# Reviewing a nanobody against a MarR family regulator

A glutamate juts from a helix on this target, a negative charge with proline and leucine close by. The protein is a MarR family DNA-binding transcriptional regulator from Actinomycetes, and the binder is a 125-residue nanobody, numbered sequentially along its chain. All structures and outcomes here are computed, and none is measured.

Target sequence: MEEPPNELAWAVHHLATAAAEVDAATARRMGLSAGDFLALKHLMVAEEPIGPVELGRLLGLTSGAATGLVDRLQRAGWVDRAPHPGDRRRQVLTATPRTTEAVLAELHPLAGDIARVSAALPAEHRRLVIDVLHDLARLHRRRTGEGRSSDRAKVE

Starting nanobody: QVQLVESGGGVVQPGRSLRLSCAASGSLSKFQLMGWYRQAPGKQRELVASINRNGGSTNYADSVKGRFTISRDNSKNTMYLQMNSLKPEDTAVYYCYAIKLIRFDGTMIFFGRYWGQGTQVTVSS

In silico complex, binder last:
């Protein structure tokens, strides 16, 4: 007979699943794949203008795949191309106002709900919750890249 | 904190022009999107025009296309709305708004949306 799962671990799993479902649903409502939606997020937040090459690198795409993605997003009215300010042979990408407004409209209600949850906590409890969530995120990330590095440790 | 202050509203005759200004307390280059909404008495607030961070892309409501022009001057930390060929239907309180990135971690984005106090535009027939 198995013991019931740790309630914190179940809560973390449930939250991670719900967040992924929200992101997927948002992309679908906008008519986008998950990859296309991620591309738009990067373009919306870029501090420096980026081109198709830089975007492809951020997404782990080949140059051909990055070009296809950009063409698709431009045709759908999510992205504009412009000459680079310092080198007119280079292209930079900008999210259109439509993109920013659509993404914000999708994210705004949940962000507001989270803000209300946060505001209902005393400051010290809020700080504790945030710290625990950051620790749990670090634990999850160790299981990806750092897990392989730890495997190189000698038999201790 | 972000503060947005509108100016340039007033009373004008149909066919005339007005230029609205929106001054920001910080650098305009920090805003991913800026724009104007308006609200006529008894109606919902509606988008008028918006402009992206680098000024390369704009969006206009159909009712104002060809008459209104949005622009930004980063050196003056000011966004403008040039309103030509004004009609009585343009009578409303005009609100500046801006979208600022609060945080991004590669997958999740948090934005703040900020509003000015509003400036009245009245086009009297």
């Amino acid at each position: 007979m198995e013991e019931p799962p740790n309630e914190l671990a179940w809560a973390v799993h449930h939250l991670a699943t719900a967040a992924a479902e929200v992101d997927a649903a948002t992309a679908r409502r906008m008519g986008l794949s998950a990859g296309d939606f991620l591309a738009l997020k990067h373009l919306m937040v870029a501090e420096e203008p980026i081109g198709p090459v830089e975007l492809g690198r951020l997404l782990g795409l080949t140059s051909g795949a990055a070009t296809g993605l950009v063409d698709r997003l431009q045709r759908a009215g999510w992205v504009d191309r412009a000459p680079h300010p310092g080198d007119r042979r280079r292209q930079v990408l900008t999210a259109t106002p439509r993109t920013t407004e659509a993404v914000l409209a999708e994210l705004h209600p949940l962000a507001g709900d989270i803000a209300r949850v946060s505001a209902a906590l005393p400051a010290e409890h809020r700080r504790l919750v945030i710290d625990v969530l950051h620790d749990l995120a670090r634990l999850h990330r160790r299981r990806t890249g750092e897990g392989r590095s730890s495997d190189r440790a000698k038999v201790e | 904190q972000v503060q947005l202050v509108e100016s340039g509203g007033g009373v004008v005759q149909p066919g005339r022009s007005l230029r609205l200004s929106c001054a920001a307390s910080g650098s305009l280059s920090k805003f991913q999107l800026m724009g104007w909404y308006r609200q006529a008495p008894g109606k919902q607030r509606e988008l008028v025009a918006s402009i992206n961070r680098n000024g390369g892309s704009t969006n206009y409501a159909d009712s104002v296309k060809g008459r209104f022009t949005i622009s930004r001057d980063n050196s003056k930390n000011t966004m403008y709305l040039q309103m030509n060929s004004l009609k009585p239907e343009d009578t409303a309180v005009y609100y500046c708004y801006a979208i600022k990135l609060i945080r991004f971690d590669g997958t999740m984005i948090f934005f703040g949306r900020y509003w000015g106090q509003g400036t009245q535009v009245t086009v009297s027939s």

Each round applies swaps to the baseline, the best design so far.

## 1. Ser57Arg/Phe104Tyr

In silico, the Ser57Arg/Phe104Tyr variant's predicted affinity declines relative to the baseline. Originally, Ser57 in CDR2 hydrogen-bonds to target Asp80, and Phe104 in CDR3 rests against target Lys41, His42 and Val45. Arginine could in principle pair with the aspartate, but the variant cannot be placed reliably, so the cause stays open. Both swaps are dropped.

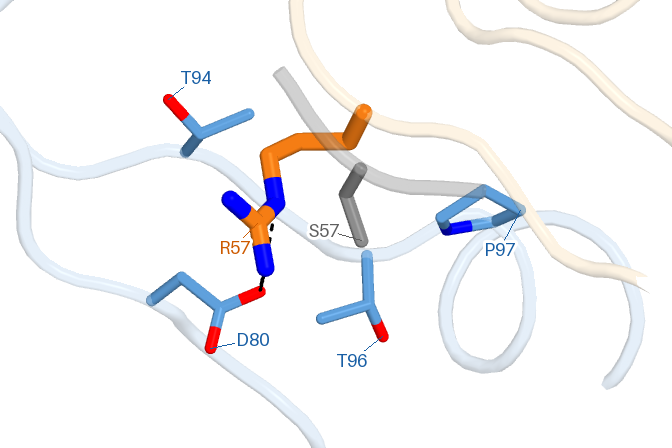
Ser57Arg beside target Asp80, Thr94, Thr96 and Pro97, with the old side chain gray, the new one orange and target residues blue. The close-ups each come from a single predicted structure, whose polar contacts are dashed; the description keeps to bonds found in a majority of the models.

## 2. Leu33Ala/Ile109Tyr

Predicted affinity for Leu33Ala/Ile109Tyr is about unaltered. In the baseline, Leu33 in CDR1 lies against target Pro97, Thr100 and Glu101, while Ile109 in CDR3 meets target Lys41 and Val45. The variant's pose is uncertain, leaving it unclear whether both swaps are tolerated or one offsets the other. The baseline stands.

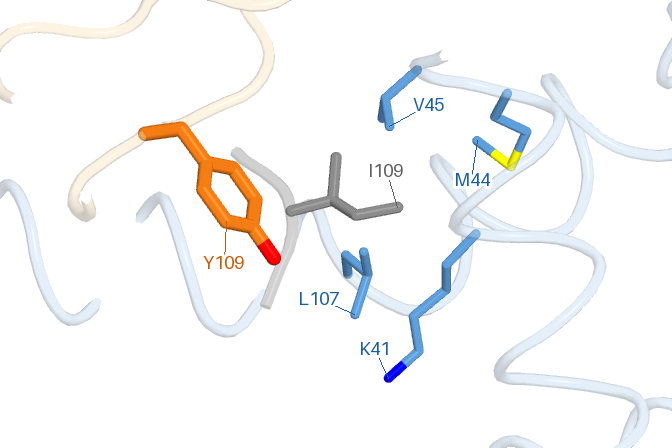
Ile109Tyr, laid onto the earlier pose, near target Lys41, Met44, Val45 and Leu107.

## 3. Ile51Val/Asn54His

When Ile51Val/Asn54His is modeled, the complex is stabilized. Both CDR2 positions keep their partners: residue 51 grazes target Pro97, and residue 54 sits against target Thr94. The pose shifts, however, and binder Asn52 gains a hydrogen bond to the backbone of target Ala95. Better seating of the loop may explain the gain, though neither swap is isolated. Both are carried forward.

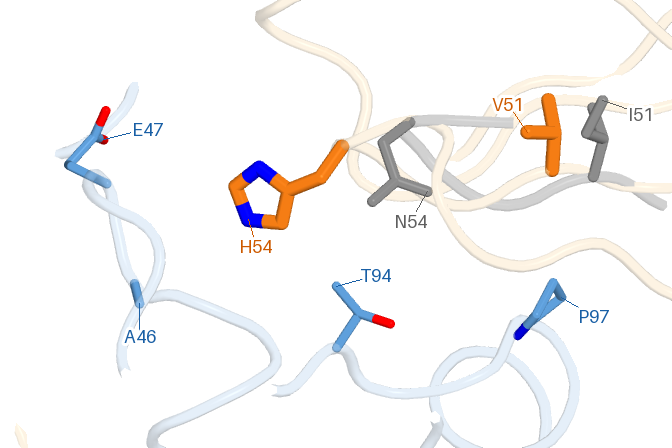
Asn54His and Ile51Val with target Ala46, Glu47, Thr94 and Pro97.

## 4. Gln32Ile

Against the target, Gln32Ile is predicted to perform better than the baseline. The CDR1 glutamine only brushes target Met44 and Thr100, whereas isoleucine settles against Thr100, plausibly because a branched hydrocarbon suits threonine's methyl group. Elsewhere, binder Arg53 gains a hydrogen bond to the target's Val45 backbone, binder Phe104 regains target His42, and the binder's Thr107 backbone again bonds to target Lys41. The swap is kept.

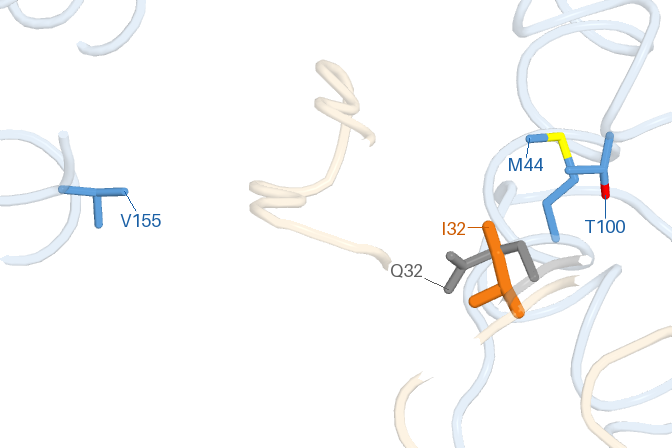
Gln32Ile near target Met44, Thr100 and Val155.

## 5. Phe104Pro/Phe111Asp

If Phe104Pro/Phe111Asp is tested, it is expected to come out behind the baseline. Proline gives up the phenylalanine's hold on target Lys41, His42 and Val45, and the nearby backbone bond from binder Thr107 to Lys41 disappears. Binder Asp111 still touches target Leu104, but sets a charge against hydrocarbon. Losing either CDR3 ring could account for the decline, and neither swap is retained.

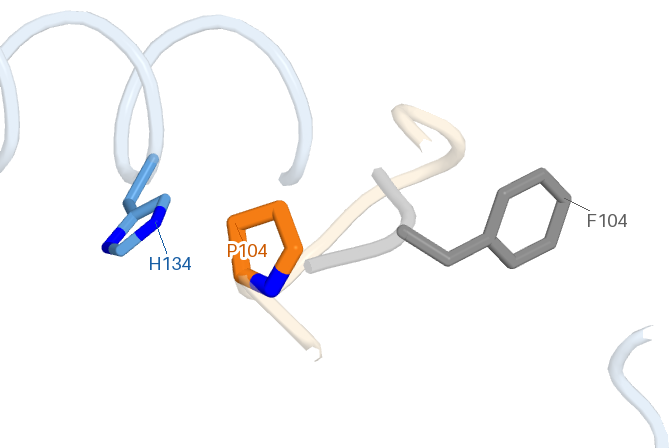
Phe104Pro, with the old binder laid onto the new pose and target His134 drawn.

## 6. Ser57Phe/Tyr97Glu

In silico, the Ser57Phe/Tyr97Glu variant's predicted affinity falls far below the baseline's. Phe57 trades the serine's hydrogen bond to target Asp80 for contact with target Ala82, Val92 and Thr94. Binder Tyr97, at the base of CDR3, bonds to target Glu101; its replacement merely skims target Leu104 and may be repelled by Glu101. Binder Ile32 also loses target Thr100, and Leu33 loses target Pro97 and Glu101. The pair is discarded.

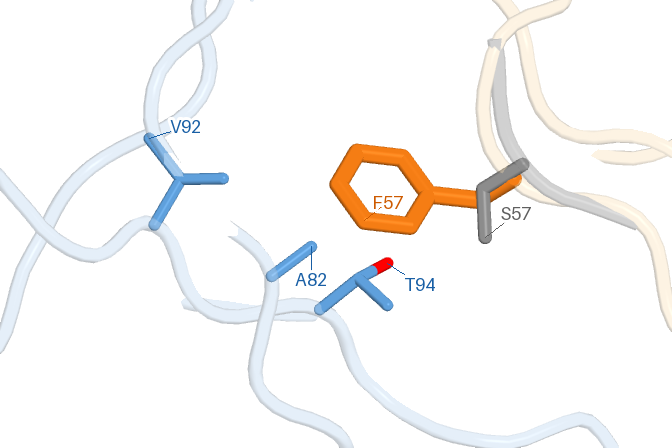
Ser57Phe near target Ala82, Val92 and Thr94, with the old binder laid onto the new pose.

## 7. Asn52Thr/Phe111Tyr

Predicted affinity for Asn52Thr/Phe111Tyr is improved. Binder Thr52 exchanges the asparagine's bond to the target's Ala95 backbone for close contact with target Thr94, Thr96 and Pro97. Binder Tyr111 keeps a ring against target Leu104, and its added hydroxyl allows a hydrogen bond to that residue's backbone. Binder His54 also gains contact with target Glu48. Either swap could be responsible, and both join the baseline.

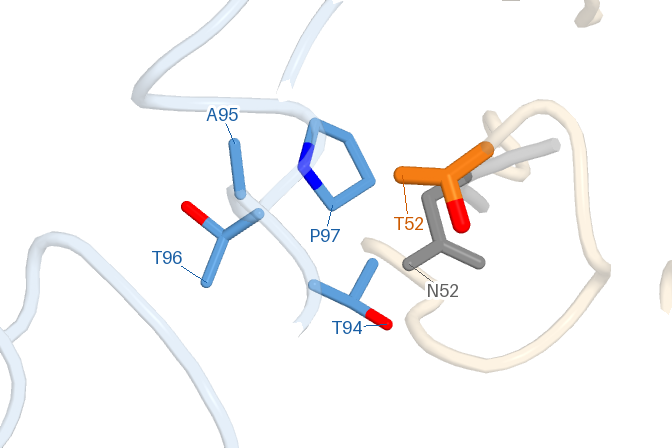
Asn52Thr against target Thr94, Ala95, Thr96 and Pro97.

## 8. Arg53Val/Tyr97Ala

When Arg53Val/Tyr97Ala is modeled, the complex is destabilized. Binder Arg53 hydrogen-bonds to the backbone of target Val45 and Ala46, and Tyr97 to target Glu101. Neither short, nonpolar replacement holds a lasting contact. Binder His54 also loses target Ala46, Glu48 and Pro49. A new backbone bond from binder Gly106 to target His42 apparently cannot compensate, so the baseline stays.

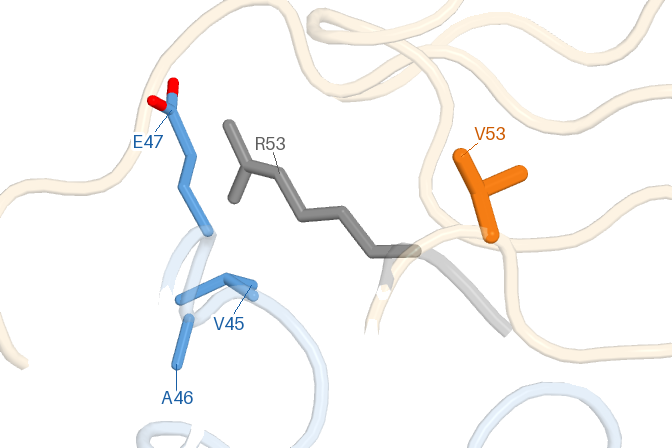
Arg53Val beside target Val45, Ala46 and Glu47.

## 9. Leu33His

Against the target, Leu33His is predicted to perform far worse than the baseline. Leucine fits against target Pro97, Thr100 and Glu101, while the histidine variant has no dependable pose. Since alanine passes without clear loss in round 2, albeit with a second swap, the trouble may lie more in adding a rigid polar ring than in removing leucine. Leu33 remains.

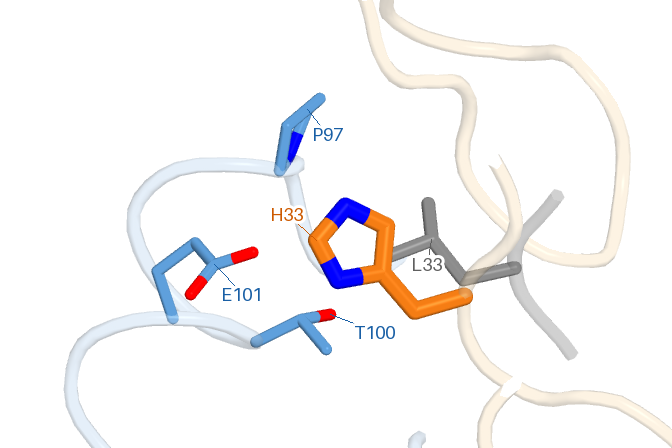
Leu33His with target Pro97, Thr100 and Glu101.

## 10. Ser57Met

If Ser57Met is tested, it should fall behind the baseline, by prediction. Methionine lies against target Asp80, Thr94 and Pro97, but forfeits the serine's hydrogen bond to Asp80. This lone swap suggests that a small hydroxyl is worth more here than added bulk, consistent with the arginine and phenylalanine variants. Serine stays.

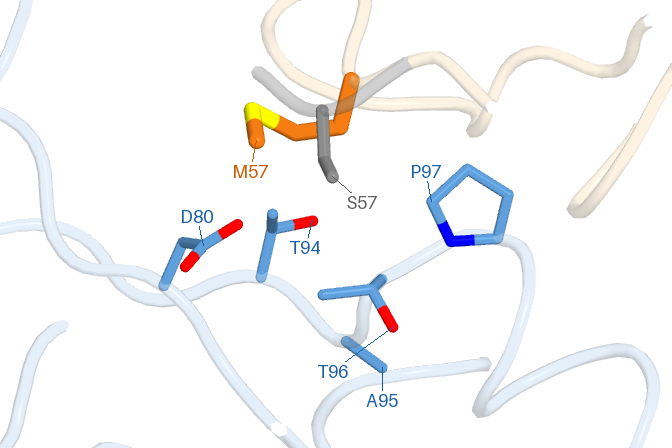
Ser57Met among target Asp80, Thr94, Ala95, Thr96 and Pro97.

## 11. Leu33Lys/Arg113Ser

In silico, the Leu33Lys/Arg113Ser variant's predicted affinity drops far below the baseline's. Lys33 forms a salt bridge with target Glu101 and touches target Leu104, abandoning the leucine's fit against Pro97 and Thr100. Meanwhile, Ser113 in CDR3 loses the arginine's existing bridge to Glu101, so one charge pair simply replaces another.

The pose shifts, and binder Arg53 and His54 lose their bonds to the target's Val45–Ala46 backbone. New contacts, including Arg53 with target Met44, seem a poor exchange. Neither swap is kept.

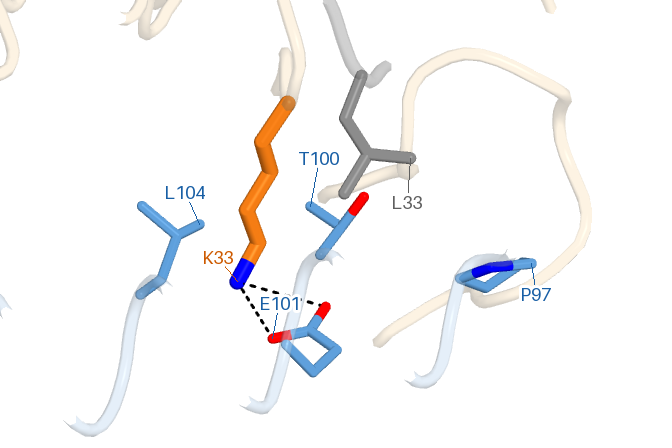
Leu33Lys near target Pro97, Thr100, Glu101 and Leu104.

## 12. His54Tyr/Thr107Ile

Predicted affinity for His54Tyr/Thr107Ile is essentially unaltered. Tyr54 keeps a ring against target Glu48 and Pro49, while backbone hydrogen bonding moves from target Ala46 to Glu47 and Glu48. Binder residue 107 bonds to target Lys41 through its own backbone, which isoleucine preserves. Binder Asn59 gains a bond to target Arg98, but binder Lys65 approaches that same positive charge, perhaps cancelling the benefit. The baseline is unchanged.

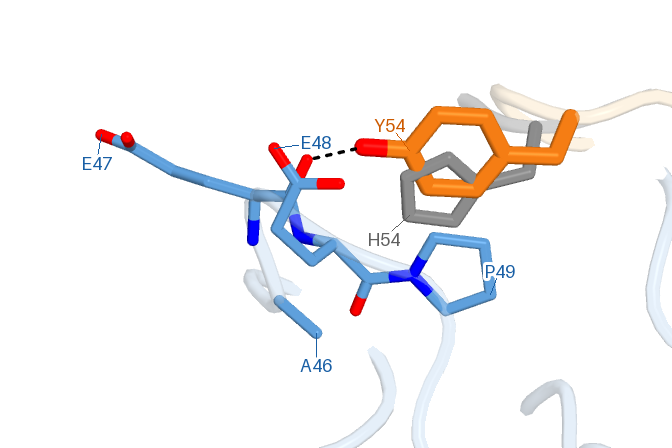
His54Tyr along target Ala46, Glu47, Glu48 and Pro49.

## 13. Ile102Pro/Gly106Leu/Met108Leu/Phe110Ala

When Ile102Pro/Gly106Leu/Met108Leu/Phe110Ala is modeled, the complex is stabilized. In CDR3, Leu106 presses on target Lys41 and His42, which glycine hardly reaches. Leu108 covers target Lys41, Met44 and Val45, where methionine has no stable contact. Binder positions 102 and 110 have no lasting partner before or after, though they may shape the loop.

Binder Phe104 moves from target Lys41 and His42 to Glu47, binder Ile109 gains target Leu110 and Ala111, and binder Arg53 loses its bond to target Val45. Better nonpolar coverage is a plausible explanation, but no swap can be credited alone. All are carried forward.

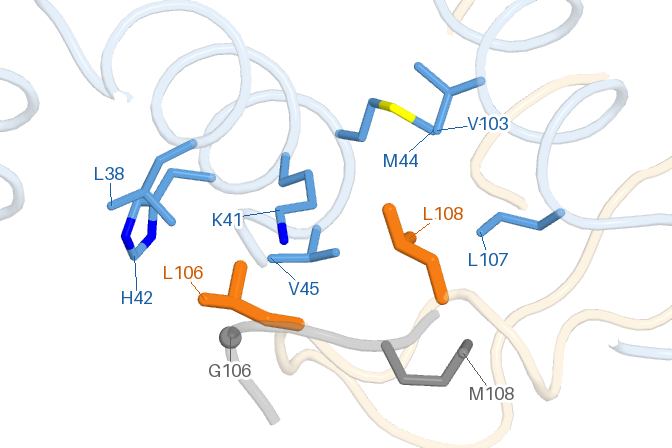
Met108Leu and Gly106Leu near target Lys41, His42, Met44 and Val45, with the old binder laid onto the new pose.

## 14. Gly56Asp/Thr107Leu

Against the target, Gly56Asp/Thr107Leu is predicted to perform worse than the baseline. Glycine in CDR2 lightly touches target Asp80, Arg81, Ala82 and Thr94, and aspartate adds a hydrogen bond to Thr94. Binder residue 107 now has no persistent contact as either threonine or leucine. The contacts do not explain the loss, although an acid near target Asp80 may be costly. Both swaps are dropped.

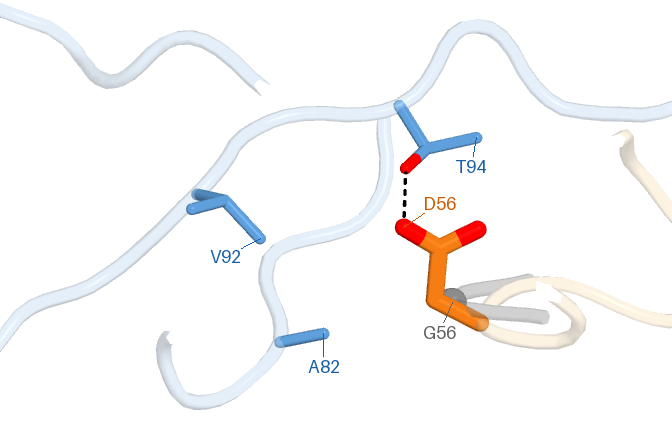
Gly56Asp beside target Ala82, Val92 and Thr94.

## 15. Thr58Ala/Tyr111Gly

If Thr58Ala/Tyr111Gly is tested, it is expected to finish far behind the baseline. Residue 58 in CDR2 only grazes target Pro97 either way. Binder Tyr111 rests on target Leu104 and by now hydrogen-bonds to target His108, and glycine loses both. The missing ring is the likelier cause, in keeping with round 5, though neither round isolates it. The baseline stands.

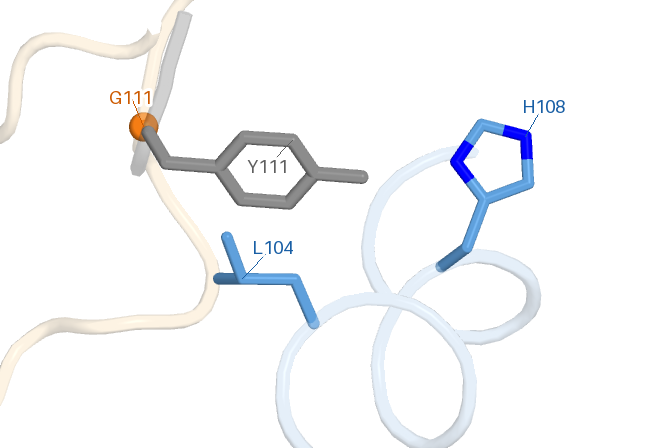
Tyr111Gly with target Leu104 and His108.

## The resulting design

The best design comes from round 13 and carries Gln32Ile/Ile51Val/Asn52Thr/Asn54His/Ile102Pro/Gly106Leu/Met108Leu/Phe110Ala/Phe111Tyr. It is predicted to bind far better than the starting nanobody, with moderate confidence in the modeled interface.

Final nanobody: QVQLVESGGGVVQPGRSLRLSCAASGSLSKFILMGWYRQAPGKQRELVASVTRHGGSTNYADSVKGRFTISRDNSKNTMYLQMNSLKPEDTAVYYCYAIKLPRFDLTLIAYGRYWGQGTQVTVSS

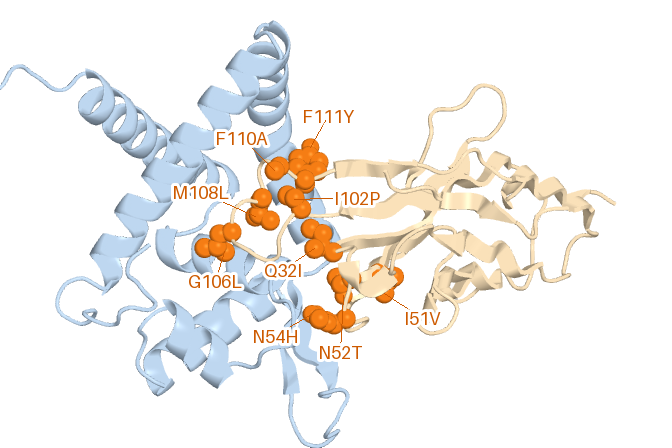
The whole final complex, with the target pale blue, the binder pale orange and side chains that differ from the start as orange spheres.

## What this target wants

The predictions favor nonpolar side chains over the target's Pro97–Thr100 patch, with binder Ile32 and Leu33 in place and Thr52 alongside. Target Glu101 is served by a hydrogen bond from binder Tyr97 and a salt bridge from Arg113. Target Leu104 takes binder Ile99 and an aromatic ring at 111, where tyrosine also reaches target His108.

Along the target's Lys41–Val45 helix, the favored design places leucines at binder positions 101, 106 and 108. The adjoining target loop suits a long hydrogen-bond donor at binder 53 and a ring at 54, while target Asp80 favors the small hydroxyl of binder Ser57.

The clearest things to avoid, each shown by a lone swap, are histidine at binder 33 and methionine at 57. Paired swaps also argue against lysine at 33, other bulky residues at 57, an acid at 56, and removing Arg53, Tyr97, Arg113 or the ring at 111.